Editing an antibody against toxin ParE1/3/4

The target is toxin ParE1/3/4 from Microcella: MSGAGRLLRVAAEAKDDLRQLLEWSGTSYGPGARDDYEELIEQAIMALLANPEVQGSRRRDELSRGVRSFHLRGVLRRTVSDPRHALYFRYDDRTLTLLRVLHERQDPRL

The starting antibody Fv is: VH: EVQLLESGGGLVQPGGSLRLSCAASGFTSFDFVMSWVRQAPGKGLEWVSAISGLVDTTYYADSVKGRFTISRDNSKNTLYLQMNSLRAEDTAVYYCAKQRNPTNYWGQGTLVTVSS VL: QSALTQPASVSGSPGQSITISCTGTSSFDEDDFRASWYQQHPGKAPKLMIYFSSQRLSGVSNRFSGSKSGNTASLTISGLQAEDEADYYCSSVDSSSNNYVFGGGTKLTVL

Backbone model:
């Protein structure tokens, strides 16, 4: 089916993680930096929707079965020079579910 | 291929209301930042409103704040702009856009004319 | 008045290079200023060319380049061609309002 890709679902915890990250970026560095970080996250999600196992995507079954991670440094042509967060997600044939967005020093227990 | 199609424009009197729709096809991504941008005849681009689906946040230009409401319906893959208390200066072609990289998609626009 | 200032028009001959400027008001923090550049041909929707001040969108000719210094972004078009004749808009996030903003636009004429 032309244009058929996976649907994105954003878990409540991931949405909260994103709000906190973007708020921190905006208050610490300004609205341009906030916009850059949101753009970076969108780029990462689009890459994962196209291929959930793209380079930089790693199995994290030790956290929970089917979980993968993607560190934002893996985005090519980045709008943020030194991102410190990773996306945690699960996927199937129809859906990619974003579970968490955590700083690299945070405990990734889901 | 992503296609955006605006609808709902037309002629309306000052003080009236219209609701614009933007239907997306090709892939489902109204979770990303989507915008309404307008262009008055012979004039430049003016950003109107945006919505971030990832964090459920809406943004408005000062010129429309309080009168316009951006929203989306994920089940219909559709973005909306509810325009109330319309004024002559709201006359423009209204574009729905996914203006962020890595892709940039704009609809063809829908004309809103506010005139007595 | 937009928070982003562009010249109303610029012109050049085929094969030459031209530069279009986009300057944010003093309300923009220099370290937070980024620009995107859009091309619009008559009767058509705008097309994103450059984002994050200097990154070309996929499929955009390398004749288009972007840069910034402080609160001023620049779009340079080298090897000017007739099809480059269009209106060009810069866009950014306004530091004072946290909103997206467009510059007033620049008409490029290829003579």
């Amino acid at each position: 089916m032309s244009g058929a890709g996976r649907l994105l679902r954003v878990a409540a915890e991931a949405k909260d993680d994103l709000r906190q990250l973007l708020e921190w970026s905006g208050t610490s560095y300004g609205p341009g930096a906030r916009d850059d970080y949101e753009e970076l996250i969108e780029q990462a999600i689009m890459a994962l929707l196209a291929n959930p196992e793209v380079q930089g995507s790693r199995r994290r079954d030790e956290l929970s079965r089917g979980v993968r991670s993607f560190h934002l440094r893996g985005v090519l042509r980045r709008t943020v020079s030194d991102p410190r967060h990773a996306l945690y997600f699960r996927y199937d044939d129809r859906t990619l579910t974003l579970l968490r967005v955590l700083h690299e020093r945070q405990d990734p227990r889901l | 291929e992503v296609q955006l199609l605006e609808s709902g424009g037309g002629l309306v009197q000052p003080g009236g209301s219209l609701r614009l729709s933007c239907a997306a096809s090709g892939f489902t991504s109204f979770d990303f930042v989507m915008s309404w941008v307008r262009q008055a005849p012979g004039k430049g681009l003016e950003w109107v409103s945006a919505i971030s689906g990832l964090v459920d946040t809406t943004y408005y230009a000062d010129s429309v704040k309080g009168r316009f409401t951006i929203s989306r319906d994920n089940s219909k893959n559709t973005l909306y702009l509810q325009m109330n208390s319309l004024r002559a200066e709201d006359t423009a072609v209204y574009y729905c856009a996914k203006q962020r990289n890595p892709t940039n998609y704009w609809g063809q626009g829908t004309l809103v004319t506010v005139s007595s | 008045q937009s928070a982003l200032t562009q010249p109303a028009s610029v012109s050049g001959s085929p094969g030459q290079s031209i530069t279009i400027s986009c300057t944010g008001t003093s309300s923009f923090d220099e370290d937070d200023f980024r620009a995107s550049w859009y091309q619009q041909h008559p009767g058509k929707a705008p097309k994103l060319m450059i984002y994050f001040s200097s990154q070309r969108l996929s499929g955009v000719s390398n004749r288009f380049s972007g840069s910034k210094s402080g609160n001023t972004a620049s779009l340079t078009i080298s090897g000017l061609q007739a099809e480059d004749e269009a209106d060009y808009y810069c866009s950014s996030v306004d530091s004072s309002s946290n909103n997206y903003v467009f510059g007033g636009g620049t008409k490029l004429t290829v003579l």

All structures and effects on binding here are a model's predictions, plausible but unmeasured.

Is heavy F32V + heavy S52T (numbered sequentially along each chain) predicted to compromise binding?

Prediction: Yes, severely. In the starting template, heavy F32 rests against target E42, I45 and M46, and heavy S52 hydrogen-bonds to target E38. The edited antibody cannot be placed reliably, so its contacts are unknown. Losing the aromatic ring may be costly, but neither edit is tested alone.

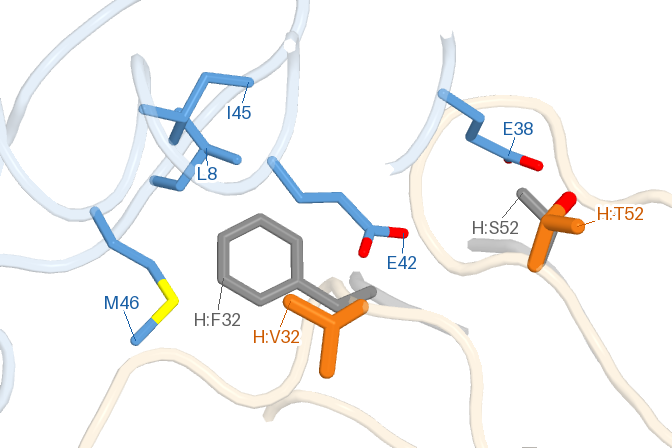
Heavy F32V + heavy S52T near target E38, E42, I45 and M46, with old side chains gray, new ones orange and target residues blue. Here and below, any dashes link polar atoms that lie close in one sampled model; only those that persist from model to model count as bonds in the text.

Does heavy V55A retain, exceed or fall short of the template's predicted binding?

Prediction: It falls far short. Heavy V55 lies against target L18 and R19 and makes a backbone hydrogen bond to the latter. With alanine, no dependable binding arrangement emerges, suggesting that a lone methyl group is too small for this patch of helix.

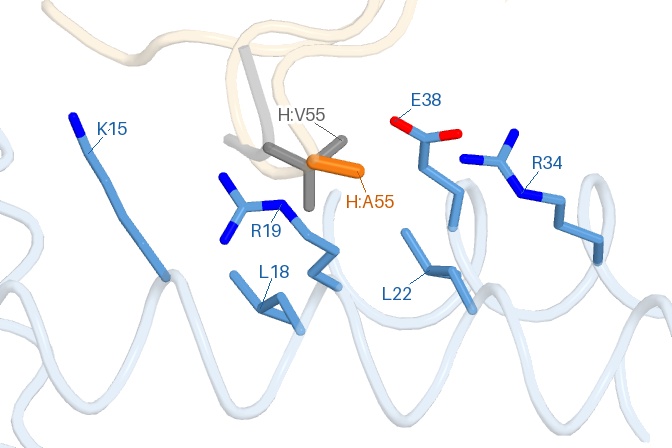
Heavy V55A near target L18 and R19.

Can heavy D31T + light S95W out-bind the template in the model?

Prediction: No, it falls far short. Heavy T31 only grazes target L8, where aspartate sat closely. Light W95 gains contact with target Y29 and G30, but light D32 loses its contact with that glycine, and heavy V55 loses its hydrogen bond to target R19. The added bulk may unsettle existing contacts, though either edit could be responsible.

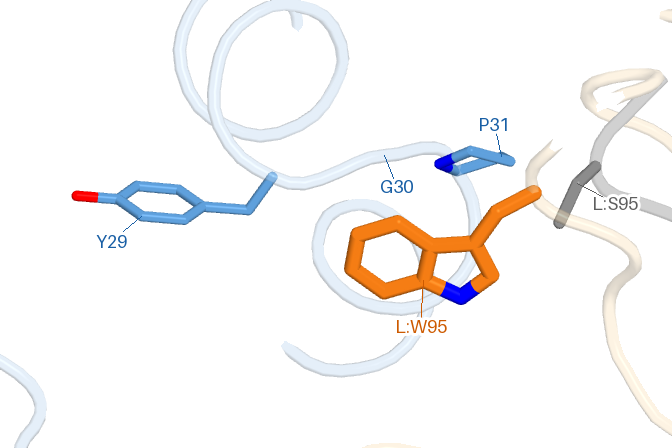
Light S95W near target Y29, G30 and P31.

Is heavy V55I expected to compromise binding?

Prediction: No, it strengthens it. Isoleucine keeps valine's contacts with target L18 and R19 and also reaches target L22. The extra carbon probably fills this hydrophobic patch better, outweighing lost packing between light R34 and target D36. This design becomes the template.

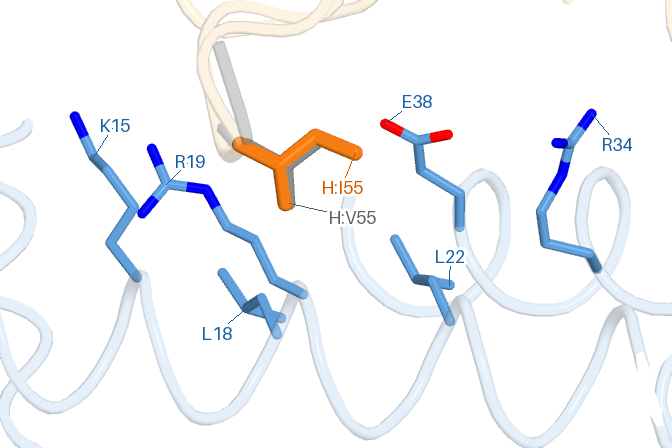
Heavy V55I near target L18, R19 and L22.

Does heavy P102L + light V93I retain, exceed or fall short of the template's modelled binding?

Prediction: It exceeds it. Heavy L102 keeps proline's contact with target Q43, reaches target R77 and adds a backbone hydrogen bond to target E39, plausibly because leucine has the amide hydrogen that proline lacks. Light I93 touches target P31 and D35, as valine did. The heavy edit changes more contacts, but its share of the gain is unknown. Both edits enter the template.

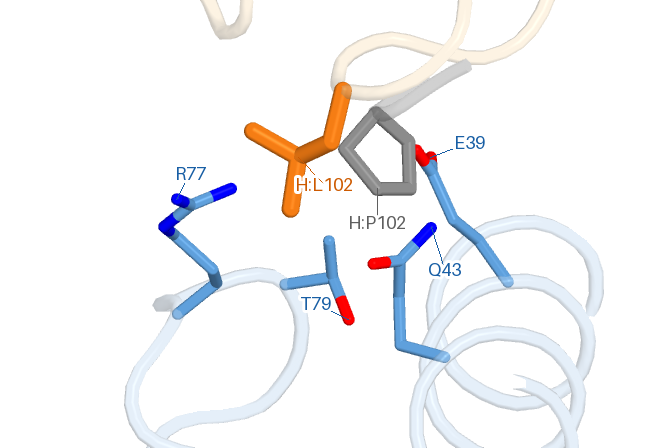
Heavy P102L near target E39, Q43 and R77.

Can heavy V33S + light S95R be expected to out-bind the template?

Prediction: No, it falls short. Heavy S33 hydrogen-bonds to target E42 but gives up valine's packing against target E38. Light R95 merely brushes target Y29, G30 and P31, whereas serine sat against that proline. Looser packing at either site may explain the decline.

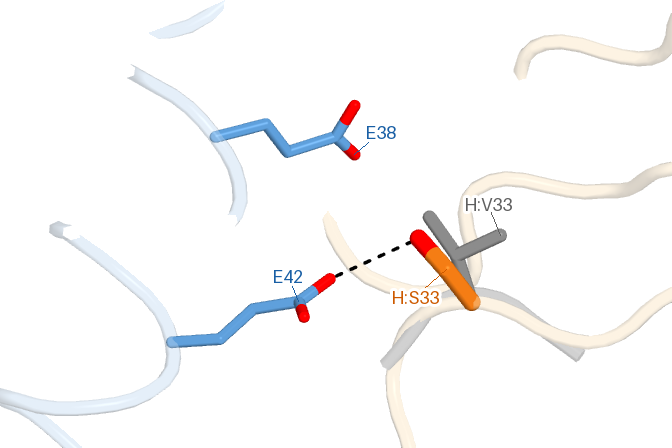
Heavy V33S near target E38 and E42.

Does heavy R100L compromise predicted binding?

Prediction: Yes, it weakens it. Heavy R100 forms salt bridges with target D35, E38 and E42 and lies along E39. Leucine only leans on target E38, and a branched hydrophobic group probably suits this acidic surface poorly.

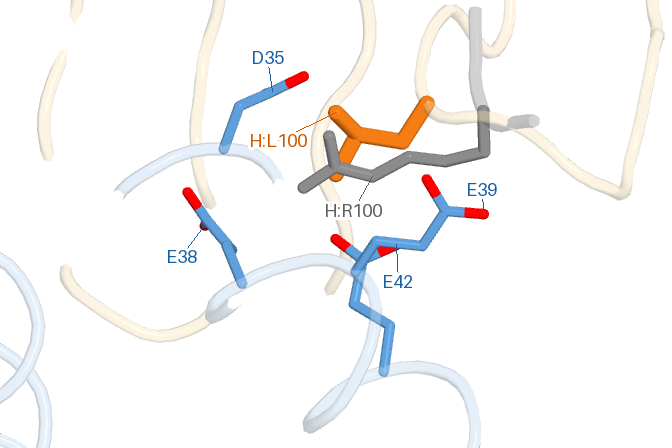
Heavy R100L near target D35, E38, E39 and E42.

Does heavy F27R + heavy D31H retain, exceed or fall short of the template's computed binding?

Prediction: It roughly retains it. Heavy position 27 makes no lasting target contact with either side chain. Heavy H31 still touches target L8 and adds a hydrogen bond to its backbone, perhaps offset by lost light-chain packing against target P31 and D35. The template stays unchanged.

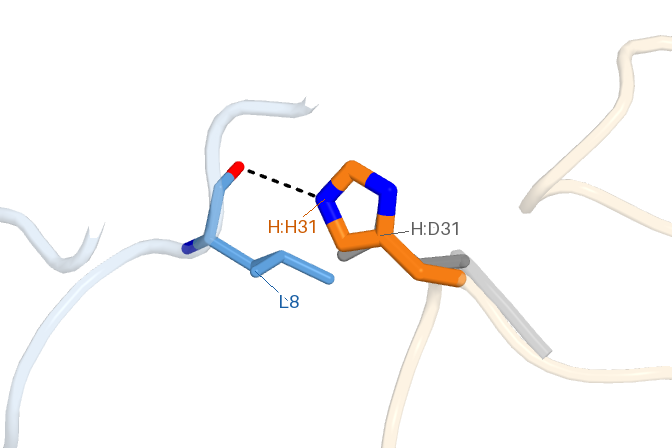
Heavy D31H near target L8.

Can heavy R100G out-bind the template in the model?

Prediction: No, it about ties and is not kept. Glycine gives up arginine's salt bridges and only skims target E39, while heavy L102 gains contact with target T79. The contacts do not fully explain the tie. It suggests that leucine's penalty here comes from its shape or hydrophobic bulk more than from the missing charge.

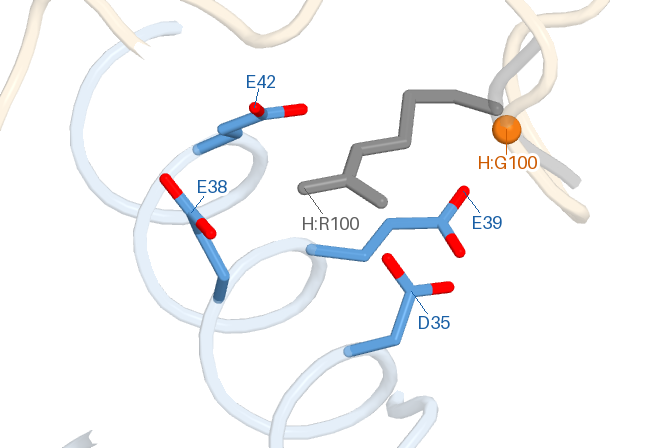
Heavy R100G near target D35, E38, E39 and E42.

Is heavy L54Y + light N98A predicted to compromise binding?

Prediction: Yes, binding is compromised. Heavy Y54 trades leucine's contact with target I45 for L18 and E38, hydrogen-bonding to the glutamate. Next door, heavy I55 loses target L22 and heavy D56 loses packing against target K15, so the ring may crowd the loop. Light A98 keeps asparagine's contact with target P31, but could still share the blame.

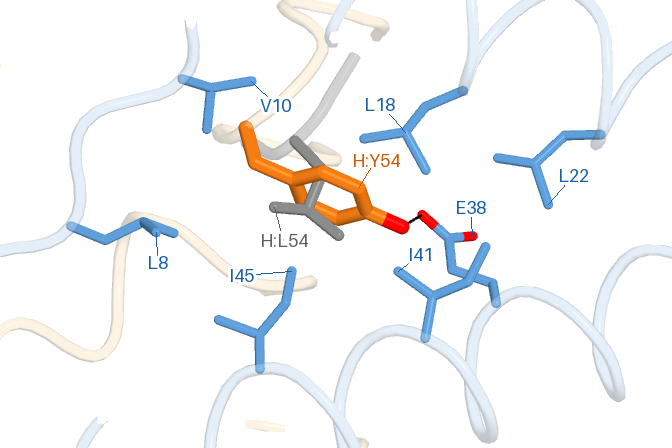
Heavy L54Y near target L18, L22, E38 and I45.

Does heavy Q99L + heavy N101K retain, exceed or fall short of the template's predicted binding?

Prediction: It exceeds it. Heavy N101 engages only target E39, whereas lysine keeps the packing and backbone hydrogen bond there and forms salt bridges with target D35, D36 and E39. A long, positive side chain seems well matched to this acidic cluster. Heavy position 99 has no stable target contact before or after, though it may help indirectly. Both edits join the template.

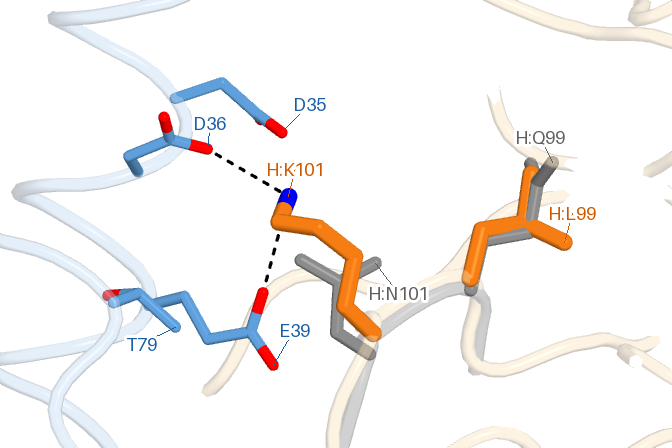
Heavy Q99L + heavy N101K with target D35, D36 and E39.

Can light N98W be expected to out-bind the template?

Prediction: No, it roughly ties. Tryptophan keeps asparagine's contact with target P31 and spreads onto target G26 and R34, while light I93 loses target G32. The wider footprint brings no clear benefit, and the edit is left behind.

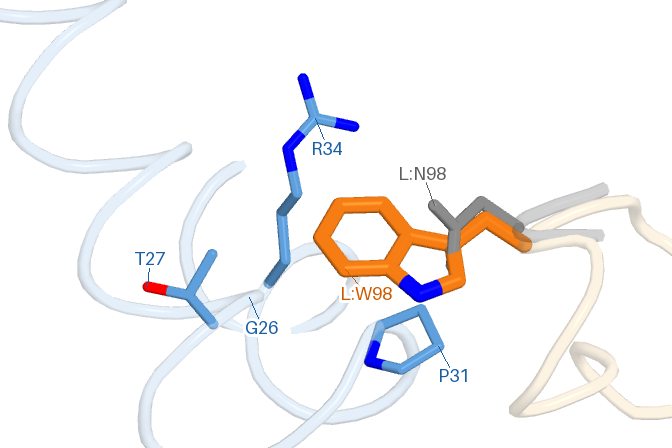
Light N98W near target G26, P31 and R34.

Does heavy V33W + light D32T compromise modelled binding?

Prediction: Yes, it weakens it. Light D32 nestles against target G30, P31 and G32 and hydrogen-bonds to the backbone of target G32 and A33. Aspartate suits the exposed amides at the start of a helix, and threonine loses these bonds, only grazing target Y29. Heavy W33 keeps the backbone bond to target E42 but loses packing against E38, so both edits may contribute.

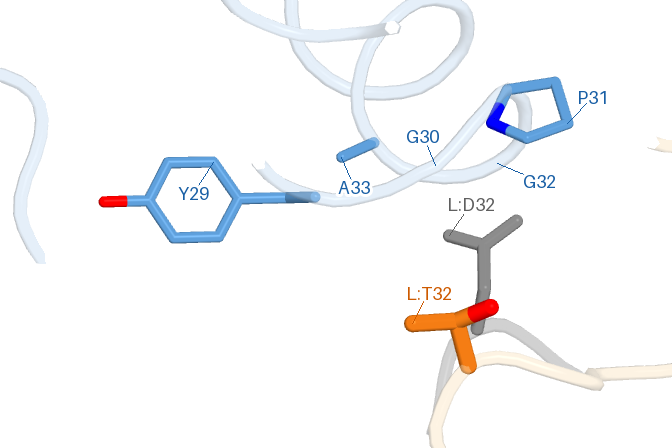
Light D32T near target Y29 through A33.

Does heavy I55Y + light D32Y retain, exceed or fall short of the template's computed binding?

Prediction: It falls short. Heavy Y55 keeps isoleucine's contacts and adds target K15 and E38, but its hydrogen bond to that glutamate comes as heavy S52 loses its own. Light Y32 rests on target Y29, abandoning aspartate's bonds to the target backbone. That loss is a plausible cause, though not an isolated one.

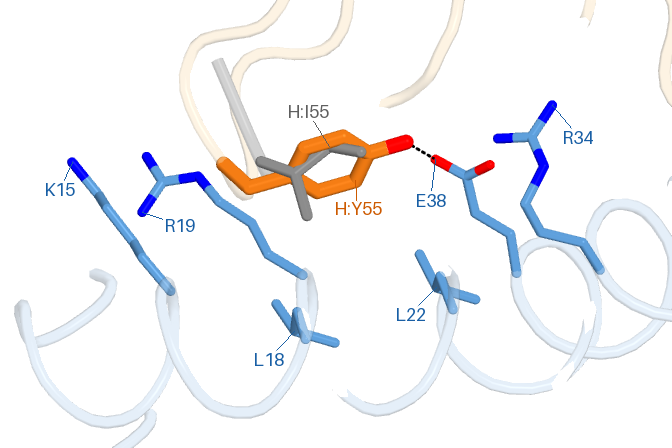
Heavy I55Y near target K15, L18, R19, L22 and E38.

Can heavy F32R + light I93V out-bind the template in the model?

Prediction: No, it falls short. Heavy R32 loses phenylalanine's hydrophobic contacts with target I45 and M46, and hardly meets target E42 despite their opposite charges. Returning to light V93 keeps target P31 and D35 but loses G32. Either loss of packing may matter.

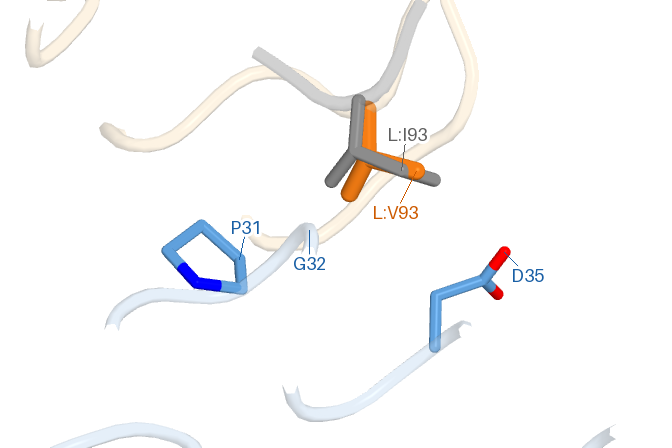
Light I93V near target P31, G32 and D35.

The best design carries heavy V55I + Q99L + N101K + P102L and light V93I, and is predicted to bind far better than the starting antibody: VH: EVQLLESGGGLVQPGGSLRLSCAASGFTSFDFVMSWVRQAPGKGLEWVSAISGLIDTTYYADSVKGRFTISRDNSKNTLYLQMNSLRAEDTAVYYCAKLRKLTNYWGQGTLVTVSS VL: QSALTQPASVSGSPGQSITISCTGTSSFDEDDFRASWYQQHPGKAPKLMIYFSSQRLSGVSNRFSGSKSGNTASLTISGLQAEDEADYYCSSIDSSSNNYVFGGGTKLTVL

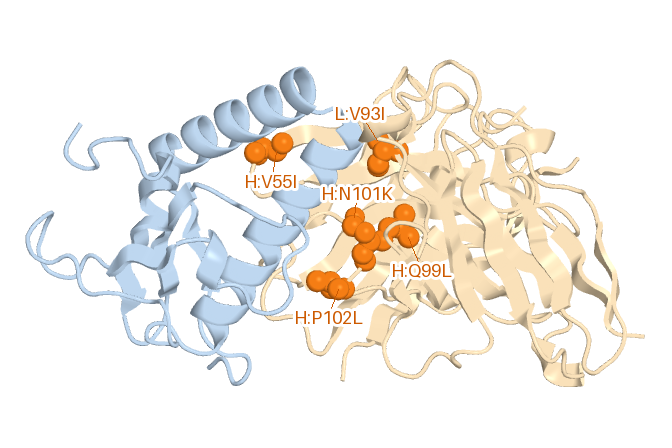
The final complex, with the target pale blue, the antibody pale orange and side chains that differ from the start as orange spheres.

Against this target, the predictions favor well-sized hydrophobic side chains: isoleucine at heavy 55 against target L18 and L22, leucine at heavy 54 against target I45, and phenylalanine at heavy 32 against target I45 and M46. Along the acidic helix, they favor lysine at heavy 101 facing target D35, D36 and E39, leucine at heavy 102 beside it, and heavy V33 and S52 at target E38. Where that helix begins, they favor aspartate at light 32 for backbone hydrogen bonds and isoleucine at light 93 for packing. Apart from heavy 55, these preferences rest on paired edits.

The predictions argue against alanine at heavy 55 and leucine at heavy 100, where arginine and glycine serve about equally. More tentatively, they discourage replacing heavy F32 or light D32, or adding large aromatic rings whose new contacts come at their neighbors' expense.